Designing a minibinder against a Stenotrophomonas nitroreductase domain-containing protein

Target: MHALSTLLWHTVCCQRTAESPMGFSLQQRPVPSAGAIHPVHLLVQLPLEGGQWARYNSMTHALDVLGHASTVLHGLCEEAGQVIRTEPGSLLLFVAEPAMTAAKYENPCSLVWRDAGVMQGALAIAAEALELNYCLLGITGDPWVGRLSEQCHLVGVGLAALGARP

Starting binder: MSLDELYKELKRLAKKNNKSLSEVVKIVRGGLEKKYEDDPEIQKIVKLYKELMKEIFGYDDFN

The target is a nitroreductase domain-containing protein from Stenotrophomonas, and the binder has 63 residues and three helices. Helix 1 meets target H68 and the loop around S149 and E150. Helix 2 reaches toward target E97, A99 and M100. Helix 3 sets binder F57 among target H41, L43, R55 and L154.

Every structure and outcome here is a computational prediction, and none comes from an assay. Each design changes the parent, meaning the best binder so far, and is compared with it.

Within the binder, S2R+L21Y+V28K sharply decreases predicted affinity. In the parent, S2 has no steady contact, L21 rests on target Q151, and V28 grazes target G23. All three side chains grow and two gain charge, but the model cannot place this design reliably, so the cause stays open.

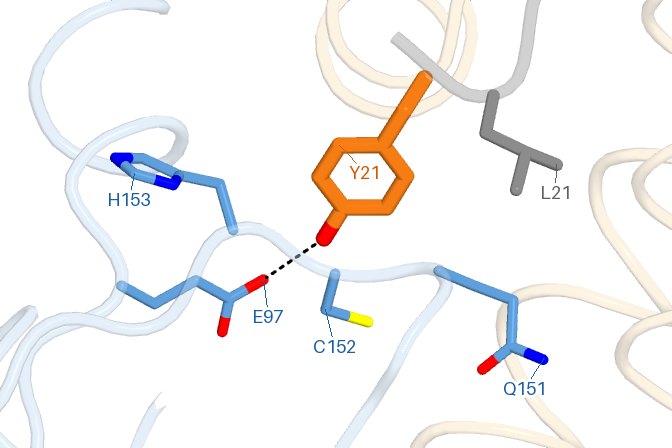
L21Y near target E97, Q151, C152 and H153, with the old side chain gray, the new one orange and target residues blue. Throughout, dashed lines are the polar contacts of just the one model drawn; the text counts only contacts that most of the models share.

From what the model says, L21I likely enhances binding. This helix 2 side chain trades target Q151 for C152, while binder I56 loses its contact with target S149. Isoleucine branches nearer the backbone than leucine, and that shape may fit the fairly nonpolar cysteine well. This design becomes the parent.

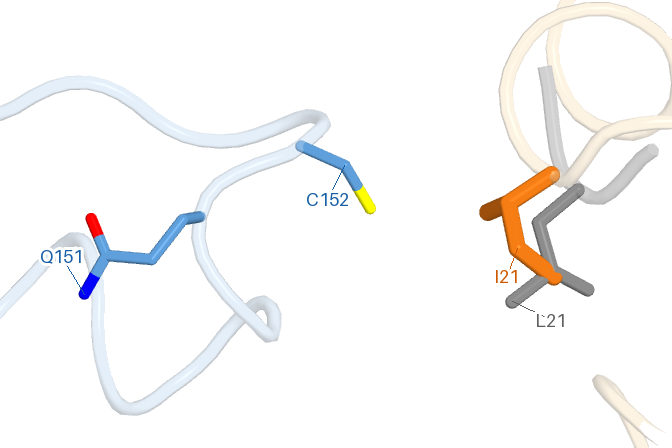
L21I beside target Q151 and C152.

For K11A+G31P+G58Q, the predicted binding verdict is much worse, with no dependable placement. Alanine cannot keep the salt bridge from binder K11 to target E150. The loop glycines only brush the target, G31 at P21 to G23 and G58 at L66, but replacing them restricts the backbone. Either effect could matter.

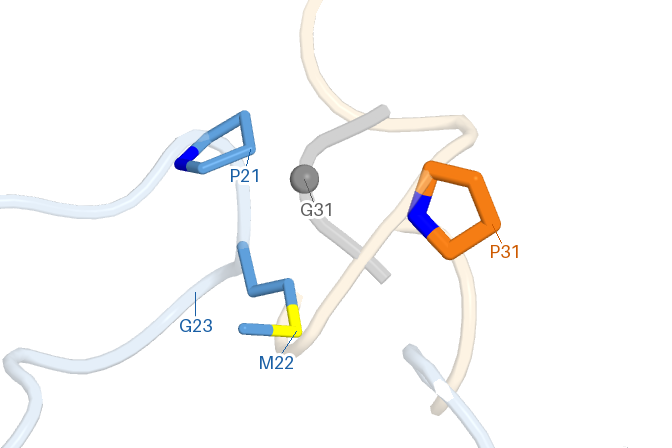
G31P overlaid on the parent's pose, near target P21, M22 and G23.

Against the target, K11R+G30F+N63F makes for a far worse predicted binder, whose position is uncertain. Arginine keeps the charge facing target E150. Phenylalanine, however, adds bulk where binder G30 skims the surface, and cannot make the side-chain hydrogen bonds that binder N63 offers the backbone of target M22, F24 and S25.

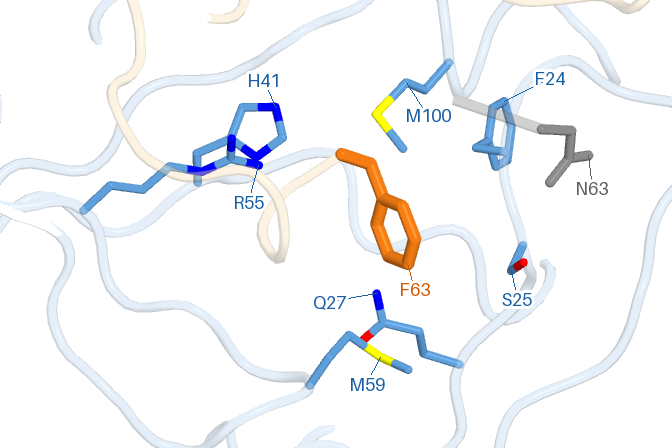
N63F overlaid on the parent's pose, with target residues including F24, S25 and Q27.

With the parent as the baseline, R29H greatly lowers predicted affinity and leaves the pose unresolved. Binder R29 forms a salt bridge with target E97, hydrogen-bonds to the backbone of G23 and lies against A99 and M100. Histidine is shorter and mostly neutral, so it may not reach the partners this pose uses.

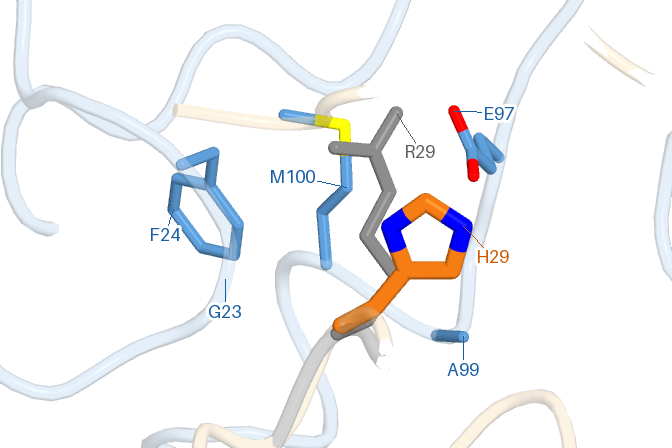
R29H overlaid on the parent's pose, near target G23, E97, A99 and M100.

Looking at D60L, the computed verdict is strongly unfavorable, and no reliable pose emerges. The change swaps a charge for a nonpolar group in the binder's tail. D60 has no steady target contact, so the contacts do not explain the result.

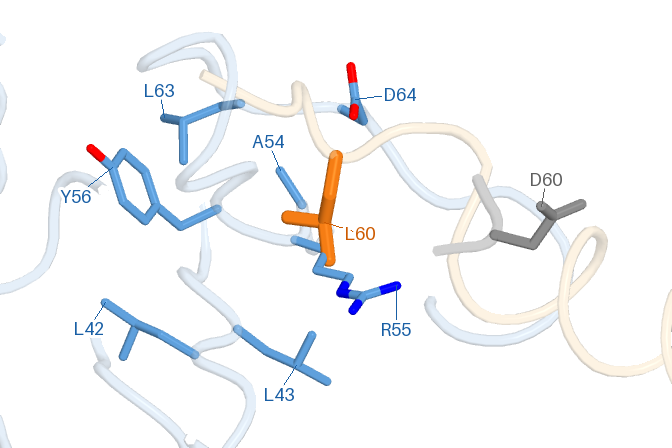
D60L overlaid on the parent's pose, with target residues including L43, R55 and D64.

The E55D change decreases predicted affinity by a wide margin, leaving the placement in doubt. Binder E55, in helix 3, only grazes target H68 in this parent. Aspartate keeps the charge but is shorter and less suited to helices, which may matter more than that faint contact.

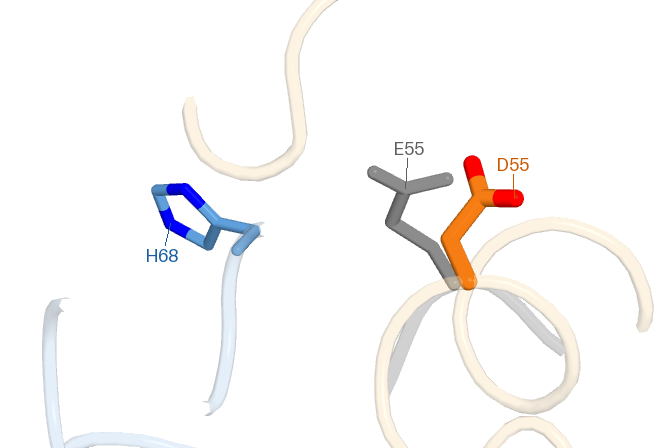
E55D overlaid on the parent's pose, near target H68.

According to the model, L3E likely diminishes binding greatly, and the binder finds no convincing position. L3, at the start of helix 1, lies against target H68. A charged glutamate is presumably a poor substitute for a nonpolar surface covering that ring.

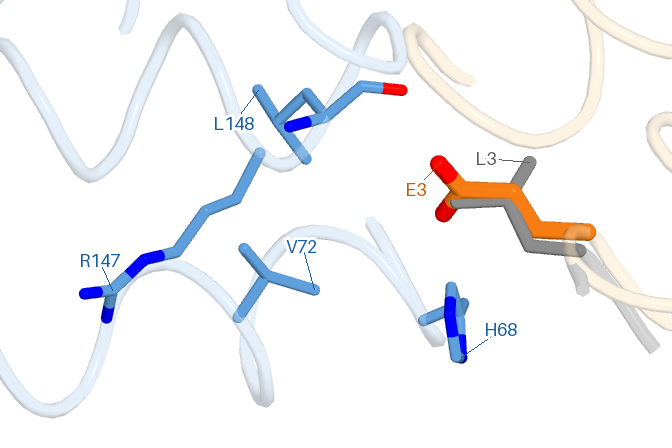
L3E overlaid on the parent's pose, near target H68, V72 and L148.

For Y7E+A14L+D60L, the predicted verdict is much improved, and the pose shifts. Binder Y7 hydrogen-bonds to target H153 and the backbone of L148 and S149. E7 instead bonds to S149 and the backbone of E150 and Q151, despite the nearby negative charge of E150. Positions 14 and 60 previously have no steady partners, but now L14 brushes target Q151 and L60 rests on target R55.

Elsewhere, binder L10 and K11 gain target Q151, binder V25 moves from target H153 to A99, and binder R29 loses its bonds to target G23. No single change can take the credit, and since D60L alone fares badly, its effect seems to depend on its company. This design becomes the parent.

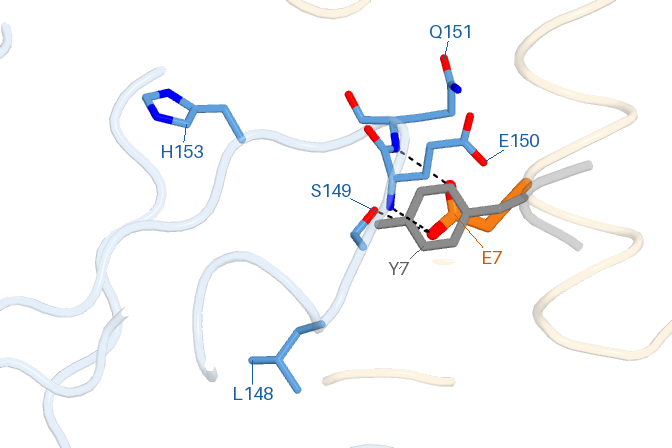
Y7E beside target L148, S149, E150, Q151 and H153.

Against the target, E7Q+L52A+G58I gives a much poorer predicted binder with no settled pose. Glutamine alters the hydrogen bonding that binder E7 offers the target's S149 loop. L52 and G58 touch the target only lightly, near C152 and L66 respectively, but shrinking one and enlarging the other could disturb the binder's own shape.

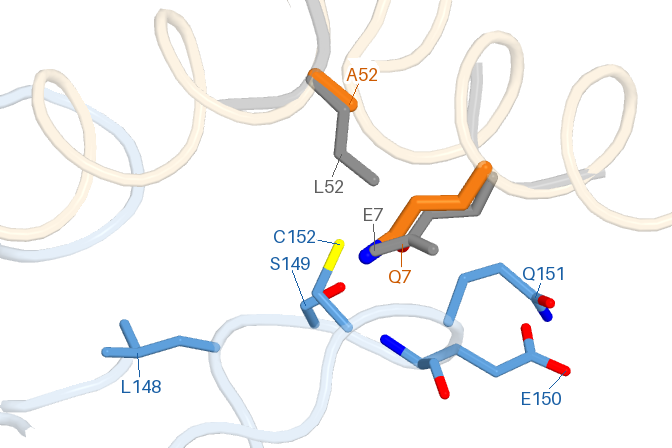
E7Q and L52A overlaid on the parent's pose, along target L148 to C152.

Relative to the parent, I21H+K26W+R29Y lowers predicted affinity steeply, and the pose shifts. Binder H21 keeps target C152, adds Q151, and hydrogen-bonds to E97 and the backbone of H153. W26 meets target A103 as K26 does. Y29 keeps target M100 but loses the salt bridge to E97. New hydrogen bonds do not guarantee a gain, perhaps because burying polar groups costs them their water.

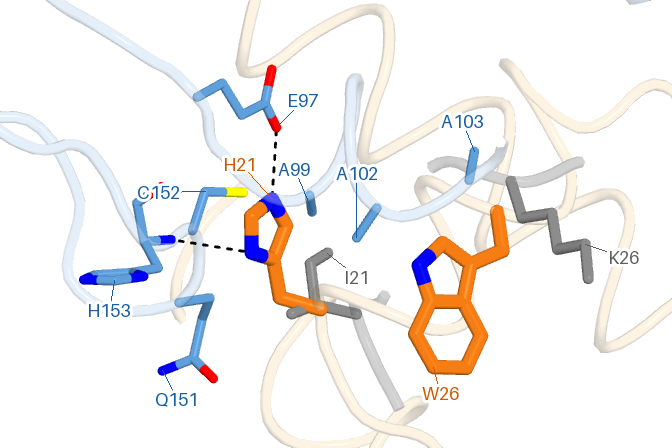
I21H and K26W with target residues including E97, A103, C152 and H153.

Looking at K11Y+M53Q+D61E, the modelled verdict is very unfavorable, with the placement uncertain. Tyrosine removes the charge that binder K11 pairs with target E150, and glutamine makes the contact of binder M53 with target C152 more polar. Binder D61 merely skims target M59. The first two are plausible causes, though neither is isolated.

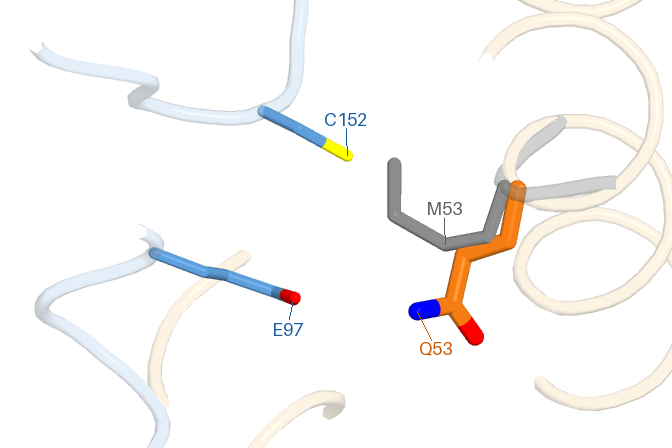
M53Q overlaid on the parent's pose, near target E97 and C152.

Made on the present parent, R29H increases predicted affinity. H29 keeps target M100 and gives up the salt bridge to E97, while binder V25 gains M100. Why does the same change fare badly earlier? Arginine then also holds the backbone of target G23, a contact this parent has already lost. Histidine may now cost less and let helix 2 settle against the methionine. This design becomes the parent.

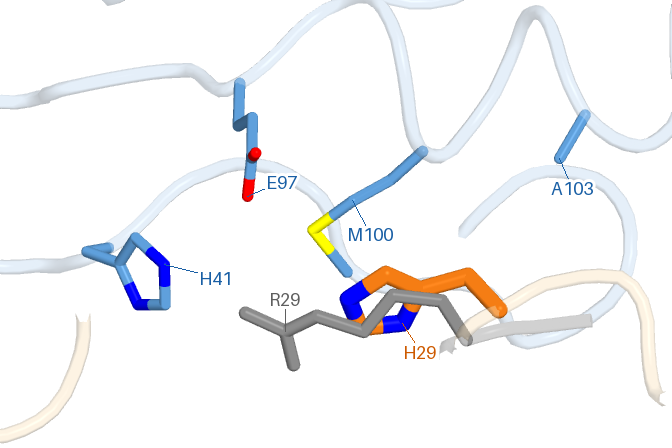
R29H with target H41, E97, M100 and A103.

The model suggests that L3E+E7A+L60V diminishes binding severely, and it offers no trustworthy pose. Binder L3 gives way to a charge beside target H68, alanine lacks the side-chain hydrogen bonding of binder E7, and valine has less reach toward target R55. L3E is a suspect, given its earlier result alone.

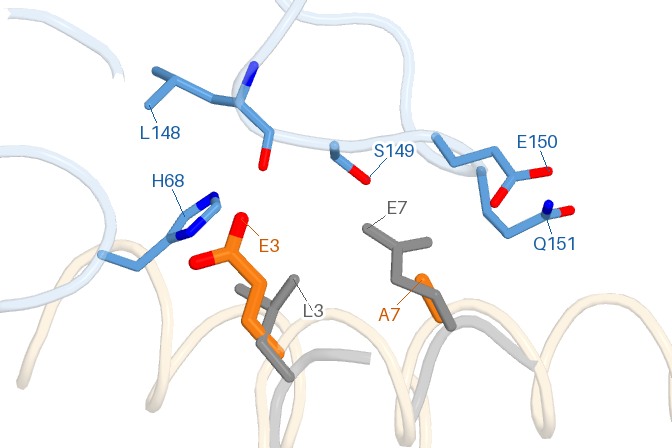
E7A and L3E overlaid on the parent's pose, near target H68 and L148 to Q151.

For F57Y, the computed binding verdict is far worse, and the pose is unresolved. Binder F57 nestles among target H41, L43, R55, V95 and L154, with its backbone hydrogen-bonded to R55. Tyrosine adds only a hydroxyl, which suggests that this largely nonpolar pocket lacks the room or a partner for it.

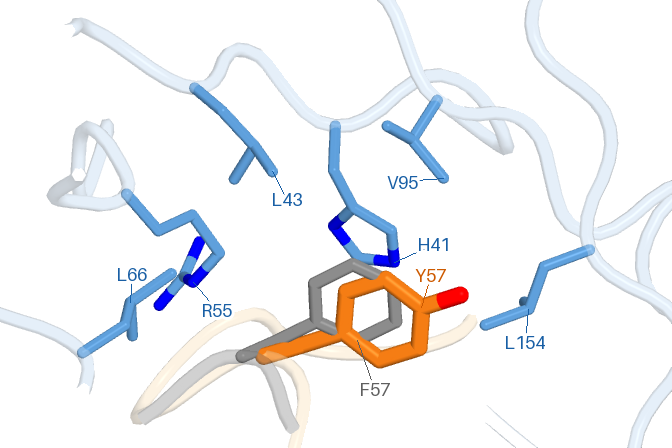
F57Y overlaid on the parent's pose, among target H41, L43, R55, V95 and L154.

Against the target, L3E+I56Q+L60D is expected to make a much worse binder, one the model cannot place with confidence. Binder L3 covers target H68, I56 lies on target L148, S149 and L154, and L60 rests on target R55. All three become polar or charged. Aspartate could in principle pair with R55, but that does not rescue the combination.

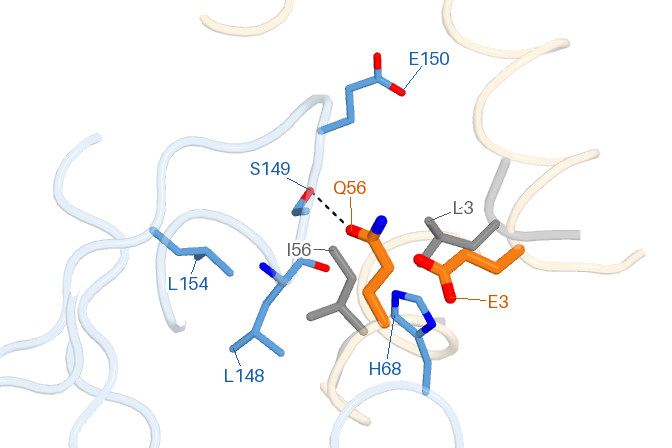
I56Q and L3E near target H68, L148, S149 and L154.

Taking the parent as the baseline, E7Y+K11L+H29F lowers predicted affinity drastically, with no clear pose. Restoring tyrosine replaces the glutamate bonded to the target's S149 loop, leucine cannot form the salt bridge to target E150, and phenylalanine puts a larger, nonpolar ring by target M100. Their effects cannot be separated.

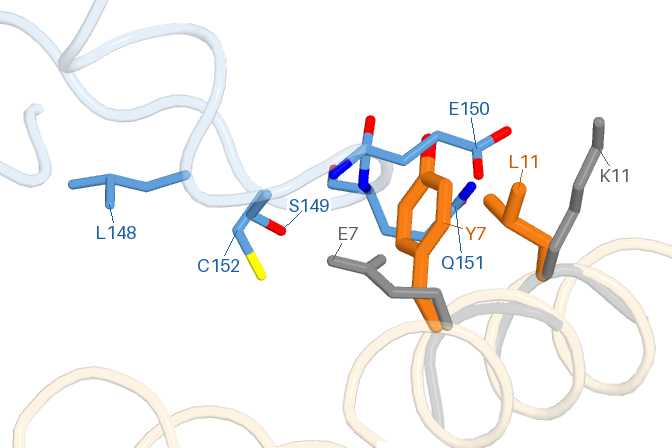
E7Y and K11L overlaid on the parent's pose, along target L148 to C152.

Looking at L14Y, the predicted verdict is heavily unfavorable. The ring makes fuller contact with target Q151 than leucine does, binder E7 also gains Q151, and binder L52 gains target C152. However, binder L10 loses Q151 and binder K11 loses its salt bridge to target E150. The extra bulk appears to displace more useful neighboring contacts.

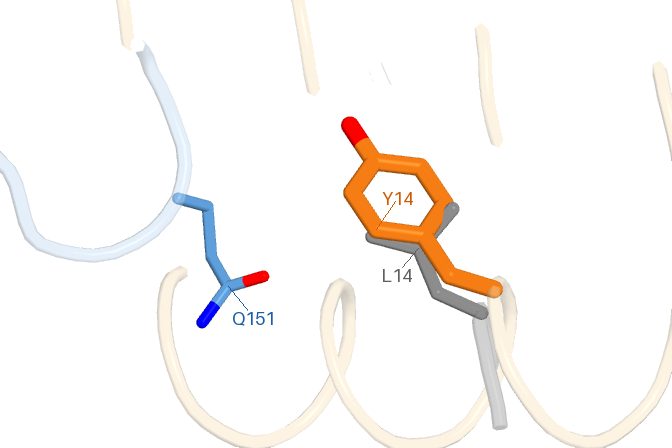
L14Y beside target Q151.

Within the binder, H29L+F57M+G58S markedly decreases predicted affinity and leaves the pose uncertain. Leucine replaces the ring on target M100, flexible methionine replaces the ring in the pocket by target V95 and L154, and serine replaces a glycine skimming target D64 and L66. F57M may well contribute, given that position's sensitivity to tyrosine.

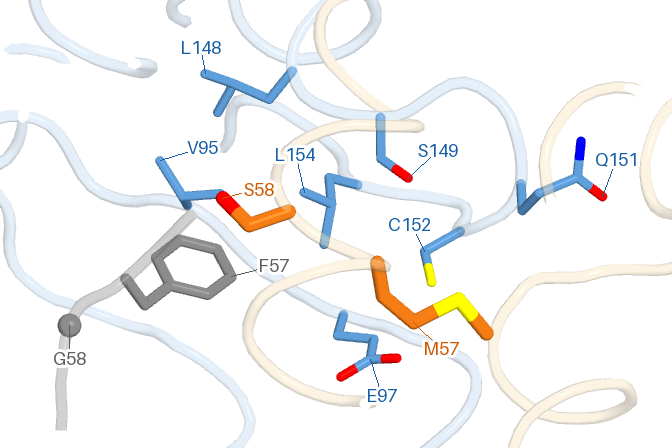
F57M and G58S overlaid on the parent's pose, with target residues including V95, L148 and L154.

The best design overall carries Y7E+A14L+L21I+R29H+D60L. It is predicted to bind far better than the start, and the model is confident in its interface.

Final binder: MSLDELEKELKRLLKKNNKSISEVVKIVHGGLEKKYEDDPEIQKIVKLYKELMKEIFGYLDFN

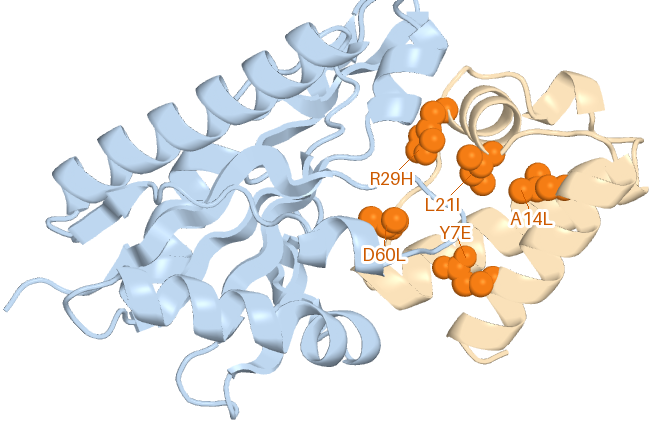
The final complex, with the target pale blue, the binder pale orange and the side chains that differ from the start as orange spheres.

The predictions favor a nonpolar anchor, with binder F57 in the pocket of target H41, L43, R55, V95 and L154, and binder I56 alongside on target L148 and L154. They also favor binder L3 on target H68 and binder I21 on target C152, which binder M53 also meets. Nearby, binder Y49 hydrogen-bonds to target E97, though it is never varied.

Along the target's S149 to Q151 loop, the favored arrangement has a hydrogen-bonding glutamate at binder position 7, a lysine at 11 for target E150, and leucines at 10 and 14. Binder V25 and H29 cover target M100, and binder L60 rests on target R55. E7, L14 and L60 are supported only as a set, and H29 only once that set is present.

The predictions argue against a hydroxyl on the ring at binder position 57, a negative charge at 3, a bulky ring at 14 and shortening E55 to aspartate. Designs that replace K11 or the loop glycines also fare poorly, though always alongside other changes.